Designing a nanobody against a HicB-family protein

How can a binder grip a surface where greasy side chains lie among carboxylates? It has to cover the nonpolar patches while leaving the acids with water or a polar partner. The target here is a predicted nuclease of the RNase H fold (HicB family) from Alphaproteobacteria, possibly just one domain of it. Nothing is tested at the bench: all structures and effects on binding are model predictions.

Target: MMYFQALIHKDQDSSFGVSFPDVEGCFSAGETMEEAVANASEALQLYFEDQAEIPEPRKMDELVNLPEIKAELAAGAVLVAVPYMWLSGKQVRVNVSLDTAMLSAIDQAAKAHGLNRSAYLVSAAQAAMNFKPAERH

Starting nanobody: QVQLQESGGGLVQPGGSLRLSCAASGSLFDFIALGWYRQAPGKQRELVAAIVVETYTKYADSVKGRFTISRDNAKNTVYLQMNSLKPEDTAVYYCTAESRETGEQYWGQGTQVTVSS

Predicted structure:
Amino acid sequence: MMYFQALIHKDQDSSFGVSFPDVEGCFSAGETMEEAVANASEALQLYFEDQAEIPEPRKMDELVNLPEIKAELAAGAVLVAVPYMWLSGKQVRVNVSLDTAMLSAIDQAAKAHGLNRSAYLVSAAQAAMNFKPAERH
Amino acid sequence: QVQLQESGGGLVQPGGSLRLSCAASGSLFDFIALGWYRQAPGKQRELVAAIVVETYTKYADSVKGRFTISRDNAKNTVYLQMNSLKPEDTAVYYCTAESRETGEQYWGQGTQVTVSS
């Protein structure tokens, strides 16, 4: 799992704006700090959805020493680490043990979403990790 | 859906100025980011300038101090003031807007800027 630093600033009209020092065209916003962080994760997933390459994120220690970032931090901005998982597209077979009733519920939910068991489990796990998968097609 | 229409491109001598305009078909408050990208022949598209939410502006290093992005909320229009133009600024300039609701990025058709003596 990779982590990109999000620069979050408060706008004049109480909104929070988000940019990524290492992802030049990726932006987000929120009405609260918590919402801005959640939306930043979603924005990152969406931005990389059709990108051929993912830039290597710099660490917070490196970023805070850049003159431009220092200026923004001094003006009241904050840096927040946002997780990103770049899926390789390679699949592996795994075995799991589940309660019989739970497995039946999972399979029913998967079918209702037009997904097989594996796709549904991946989708549910990504939602619980607070991000959406990048599409590779 | 959302339409963006650029204007103001053209031919200009080095050191000259141009002002690009981008009219949006709806309220600028529907977007979390408004910006300009450019693409020169044979080059990858690059971010030139953006406004995040309402007041935070970001510029490519190559244009800092020379270009200014702004917005007019009453006219639903985004501007790019380009001063001290160089031959390296020659490109097609695209207006962009990112939806607050969906995160989808919209693009205009582009306007040609040519800096040549």

Numbering is sequential along each chain and follows no antibody scheme. The target site comprises strand residues including L7, H9, G17, S19, S28 and A29, loops carrying D11, D13, E24 and F27, and helical E68 and E72. The nanobody meets it mainly through CDR2, helped by CDR1 and the framework. All substitutions are in the nanobody, and each variant is compared with the baseline, the best design so far.

1. I32V/E54Y ranks level with the baseline. In CDR1, valine keeps isoleucine's contacts with target S28 and A29. In CDR2, tyrosine removes a negative charge near target D11 and D13, keeps the backbone hydrogen bond to D11, and lies against D11 and Q12. Framework K64 loses its salt bridge to target E68, which may offset any benefit.

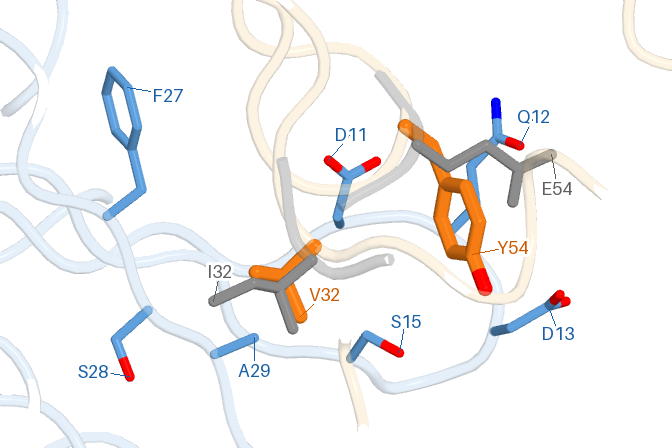
E54Y and I32V near target D11, Q12, S28 and A29, with old side chains gray, new ones orange and target residues blue. These views use one predicted model apiece and draw its polar contacts as dashes; the description keeps to bonds found in a majority of the models.

2. V52L/G103P is predicted to impair binding greatly. V52 of CDR2 fits against target H9, G17 and F27, whereas G103 of CDR3 makes no lasting contact. The variant cannot be placed reliably, so explanations are tentative: leucine may be the wrong shape, or proline may distort CDR3.

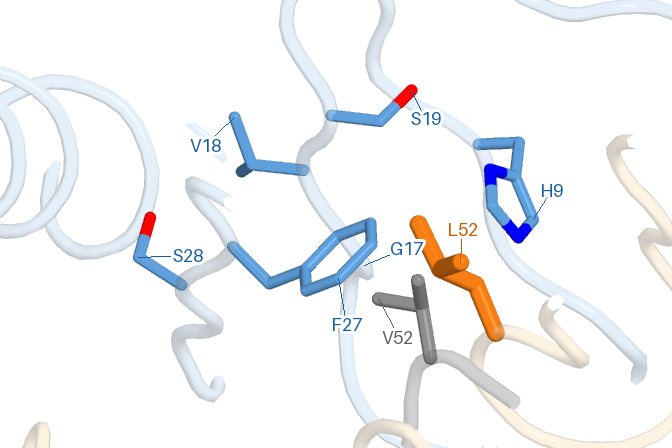
V52L beside target H9, G17 and F27.

3. Y56P/E98Y comes out far behind in the prediction, with no dependable binding geometry. Y56 of CDR2 rests on target L7, H9 and E72, while E98 of CDR3 only grazes target F27. Proline removes the aromatic ring and restricts the backbone, a plausible cost, although the new tyrosine could also contribute.

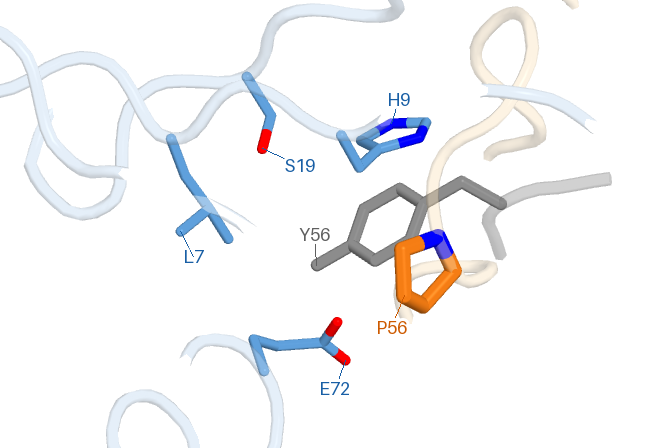
Y56P, overlaid on the baseline pose, near target L7, H9 and E72.

4. Y56E/R100F ranks much lower, and its placement is uncertain. Glutamate at 56 would trade a ring for a negative charge beside target E72. In CDR3, phenylalanine replaces an arginine that just reaches target E31. Both substitutions make the nanobody more negative, which probably suits this acidic surface poorly.

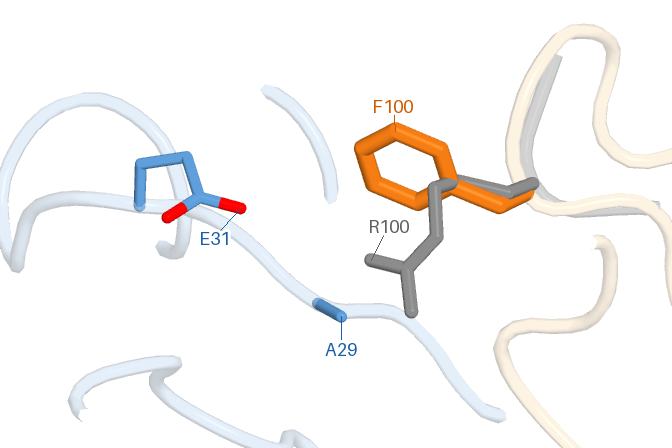
R100F, overlaid on the baseline pose, near target A29 and E31.

5. With I32D/Y56F, the prediction falls behind the baseline. Aspartate brings a charge to the spot where isoleucine covers target S28 and A29, and phenylalanine removes the hydroxyl from the ring beside target E72. Without a trustworthy pose, we cannot tell which matters more.

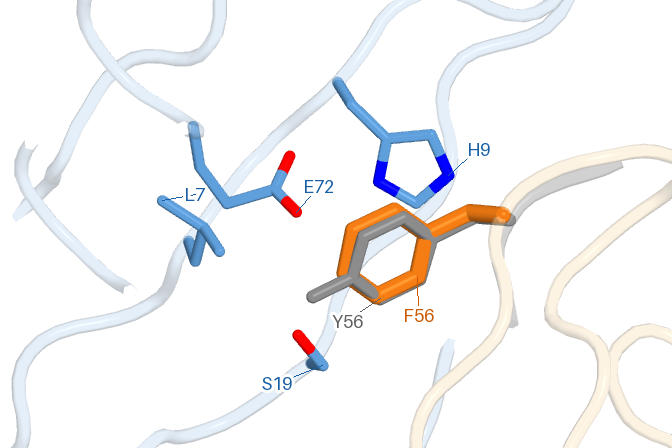
Y56F among target L7, H9, S19 and E72.

6. I32L/Y56W ranks lower. Leucine moves the branch point of the side chain facing target S28 and A29, while tryptophan enlarges the ring facing target L7, H9 and E72. Both preserve the general chemistry, yet the model finds no convincing arrangement, and the contacts leave the loss unexplained.

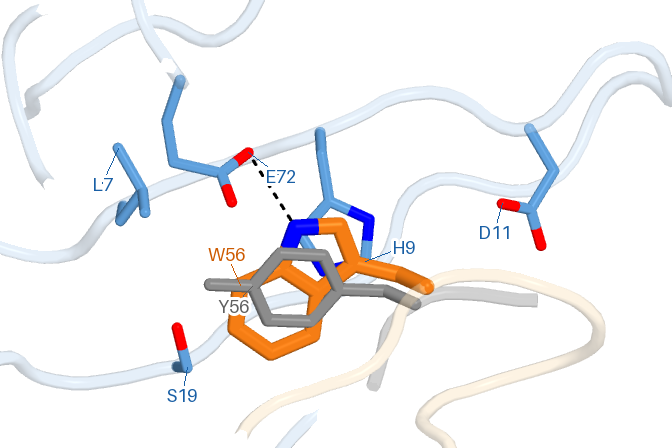
Y56W near target L7, H9, S19 and E72.

7. K58L/T102D is predicted to impair binding, and leaves the pose unresolved. K58 of CDR2 donates a hydrogen bond to the backbone of target F20, which a leucine side chain cannot do. T102 of CDR3 has no consistent partner. As in variant 4, the shift toward negative charge may be costly.

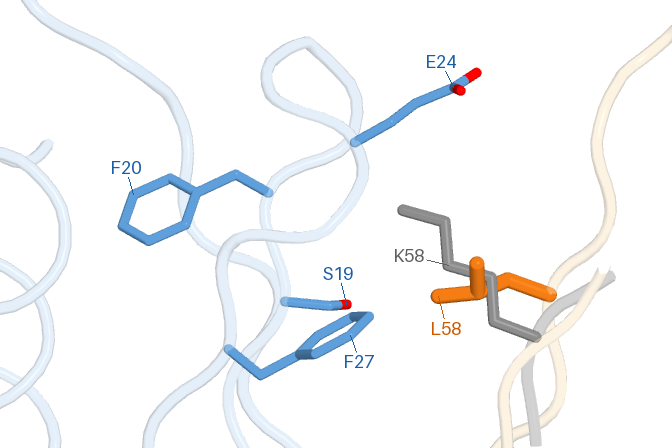
K58L near target S19, F20, E24 and F27.

8. Y56H/E98L leaves the ranking essentially unchanged. Histidine stays against target H9 and forms a hydrogen bond to E72, but gives up L7. Leucine at 98 makes fuller contact with target F27. Elsewhere, nanobody V53 reaches target S15, E54 is no longer close to target D11, and K58 loses its backbone hydrogen bond. These gains and losses may cancel.

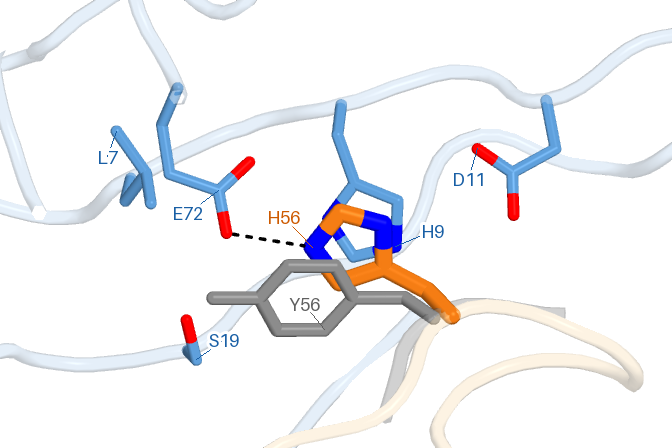
Y56H beside target L7, H9 and E72.

9. V52I/Y56W comes out far ahead in the prediction and becomes the baseline. Tryptophan retains target L7, H9 and E72, extends across G17, V18 and S19, and forms a hydrogen bond to E72. Its broad ring plausibly suits a strand left exposed by small residues, while its NH can satisfy the carboxylate. I52 keeps target G17 and F27 but releases H9, and K58 exchanges its backbone hydrogen bond for a salt bridge to target E72. Tryptophan also appears in the lower-ranked variant 6, so its value seems to depend on the accompanying residues.

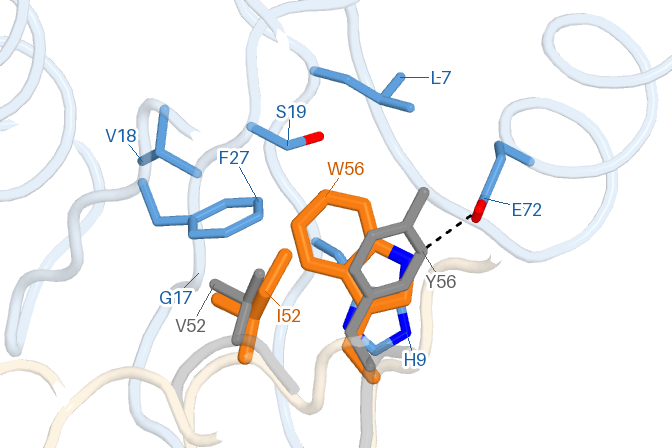
Y56W and V52I against target H9, G17, V18, S19, F27 and E72.

10. F29S/W56Y ranks far lower. Tyrosine still touches target H9 and hydrogen-bonds to E72, but loses L7, G17, V18 and S19. I52 regains target H9, and the K58 salt bridge disappears. Reduced coverage is the likely cause. However, although CDR1 position 29 has no regular target contact with either side chain, losing phenylalanine could unsettle that loop.

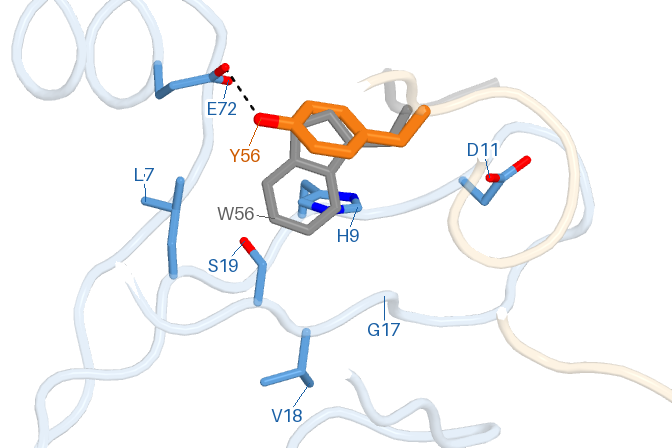
W56Y near target L7, H9, G17, V18, S19 and E72.

11. For I52L/E54K, the model predicts greatly impaired binding and offers no reliable pose. Lysine might seem a natural partner for target D11 and D13, but it arrives with leucine at the position facing target G17 and F27. Both variants containing L52 fare badly, suggesting a need for β-branching, though neither tests it alone.

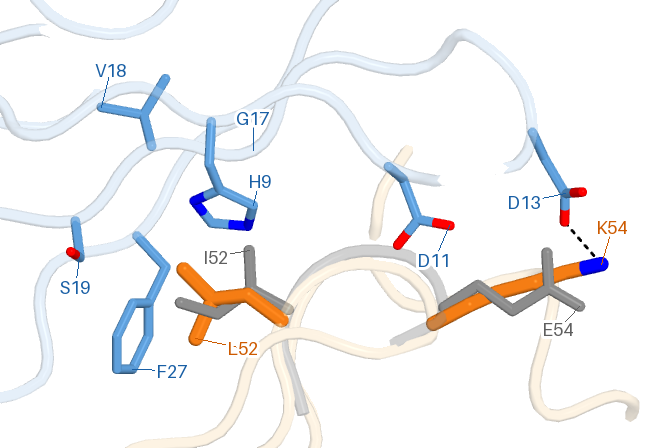
I52L and E54K near target D11, D13, G17 and F27.

12. E54W/W56S falls far behind in the prediction, with no settled placement. Serine is too small to cover the target strands as W56 does. Tryptophan at 54, whose backbone bonds to target D11, evidently does not compensate and may bring problems of its own.

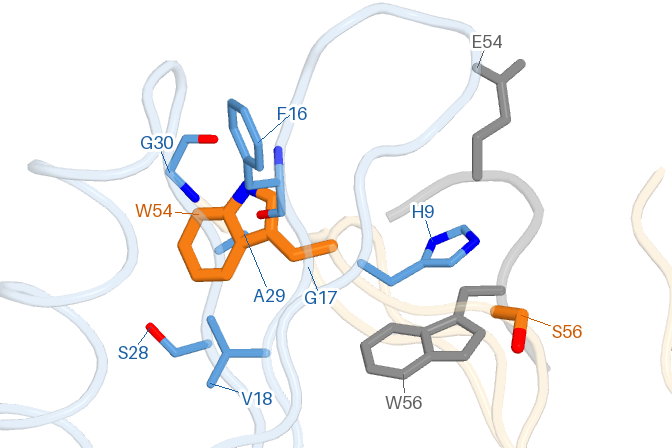
W56S and E54W, overlaid on the baseline pose, with target H9, F16, G17 and V18.

13. I32R/E98M ranks about even with the baseline. Arginine keeps target S28 but loses F27 and A29, which isoleucine touches in this baseline. Methionine at 98 settles against target F27, and nanobody R100 gains a hydrogen bond to target S15. Position 32 can apparently accommodate a long, charged side chain, at least in this pairing.

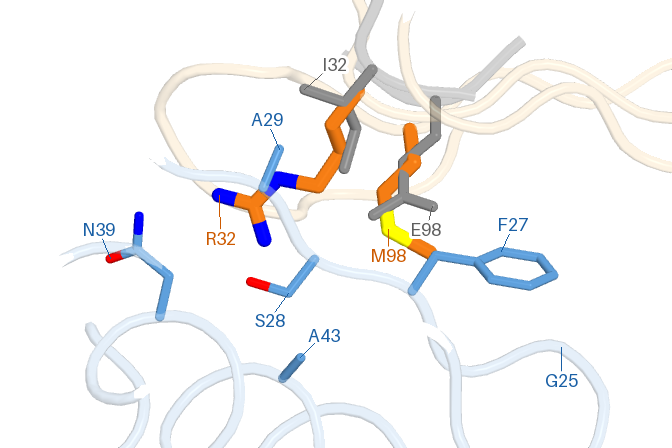
I32R and E98M around target F27, S28 and A29.

14. E54P/T55D is predicted to impair binding severely. Both CDR2 residues make backbone hydrogen bonds to target D11, and T55 adds a side-chain bond and close packing. Proline has no backbone NH to donate, and aspartate would face another acid. Either could disrupt the loop, but the pose is too uncertain to confirm this.

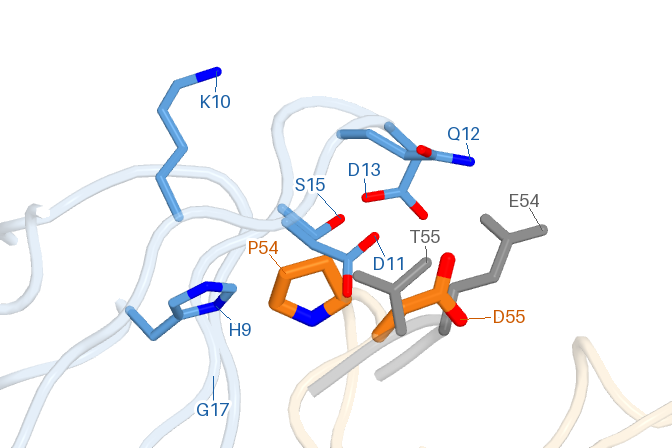
E54P and T55D, overlaid on the baseline pose, near target D11, Q12 and D13.

15. T55S/E98Q ranks higher and is adopted as the baseline. Serine keeps a side-chain hydrogen bond to target D11, although threonine's packing and backbone bond are gone. Q98 turns a marginal contact with target F27 into a hydrogen bond to its backbone. An amide can donate where a carboxylate cannot, and it removes a negative charge. That is a plausible source of the gain, but serine may share the credit.

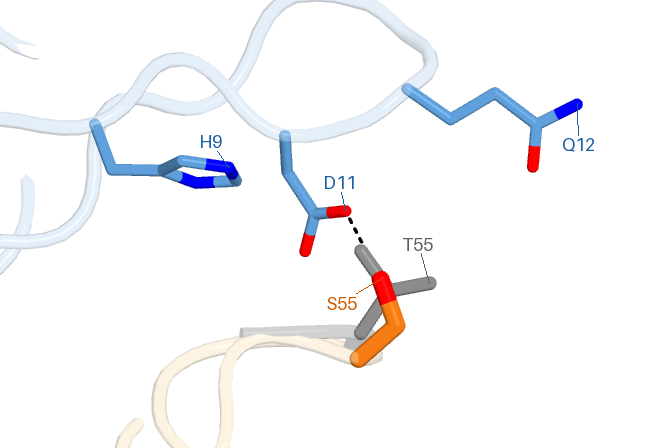
T55S beside target H9, D11 and Q12.

16. V53I/S55P comes out well behind in the prediction, by a large margin and without a credible pose. V53 of CDR2 only brushes target S15, F16, G17 and A29, and isoleucine adds bulk there. Proline removes the hydroxyl that bonds to target D11 and constrains the loop, making it the likelier culprit.

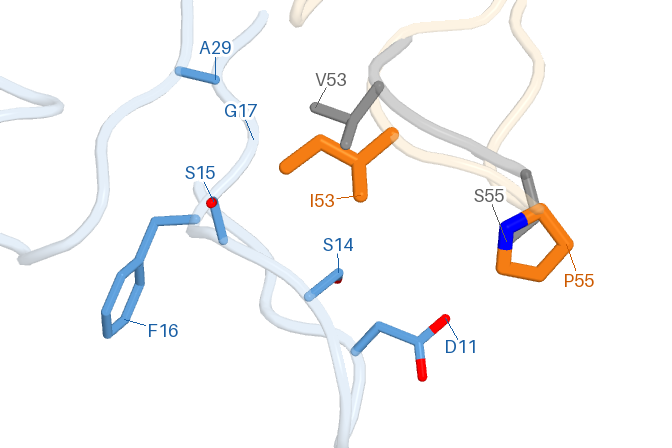
V53I and S55P near target D11, S15, F16 and G17.

17. I32L/R100S makes no appreciable difference to the ranking. Leucine keeps target S28 and exchanges A29 for F27. Serine at 100 loses arginine's faint contact with target E31, which therefore seems dispensable. L32 is tolerated here, so it cannot simply be blamed for variant 6.

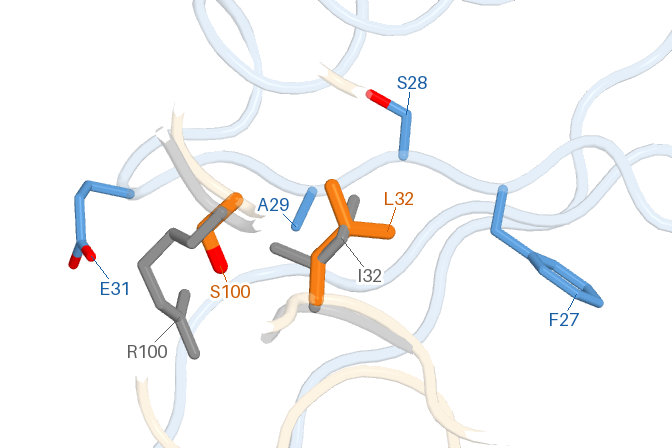
I32L and R100S near target F27, S28, A29 and E31.

18. I32T/A50S comes out level in the prediction, and the baseline stands. Threonine touches target F27 and S28 instead of S28 and A29, while serine at CDR2 position 50 preserves alanine's contact with target F27. Nanobody V53, K58 and Q98 gain packing against target S15, S19 and F27 respectively, yet these extra contacts bring no evident advantage.

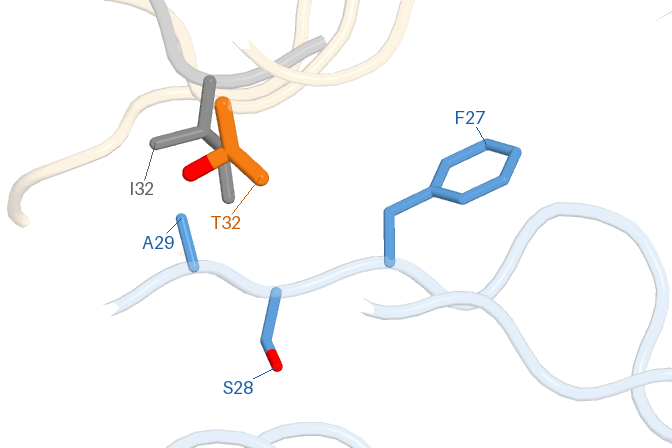
I32T beside target F27, S28 and A29.

The best design overall is variant 15, carrying V52I/T55S/Y56W/E98Q. It ranks far higher than the starting nanobody, and its predicted interface is moderately confident.

Final nanobody: QVQLQESGGGLVQPGGSLRLSCAASGSLFDFIALGWYRQAPGKQRELVAAIIVESWTKYADSVKGRFTISRDNAKNTVYLQMNSLKPEDTAVYYCTAQSRETGEQYWGQGTQVTVSS

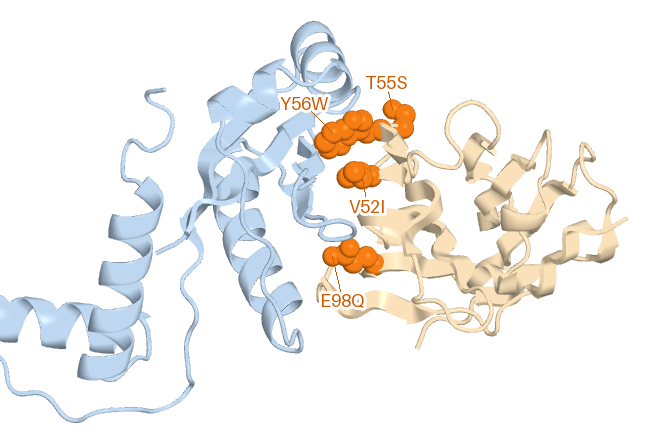
The final complex, with the target pale blue, the nanobody pale orange and the substituted side chains as orange spheres.

What does this target want? Because substitutions come in pairs, individual preferences remain inferences. The predictions favor a core built on CDR2: tryptophan at 56, spanning the target strands and donating a hydrogen bond to target E72, together with β-branched isoleucine at 52 against target G17 and F27. Small residues at 33 and 50 also lie against target F27.

Around that core, the predictions favor hydrogen-bond donors and positive charges: serine at 55 for target D11, glutamine at 98 for the backbone of target F27, and lysines at 58 and 64 for target E72 and E68. Nanobody position 32 accepts several kinds of side chain, and 100 seems not to need its arginine. The predictions argue against proline at 54 to 56, leucine at 52, shrinking W56, and adding acidic side chains to face this already acidic site.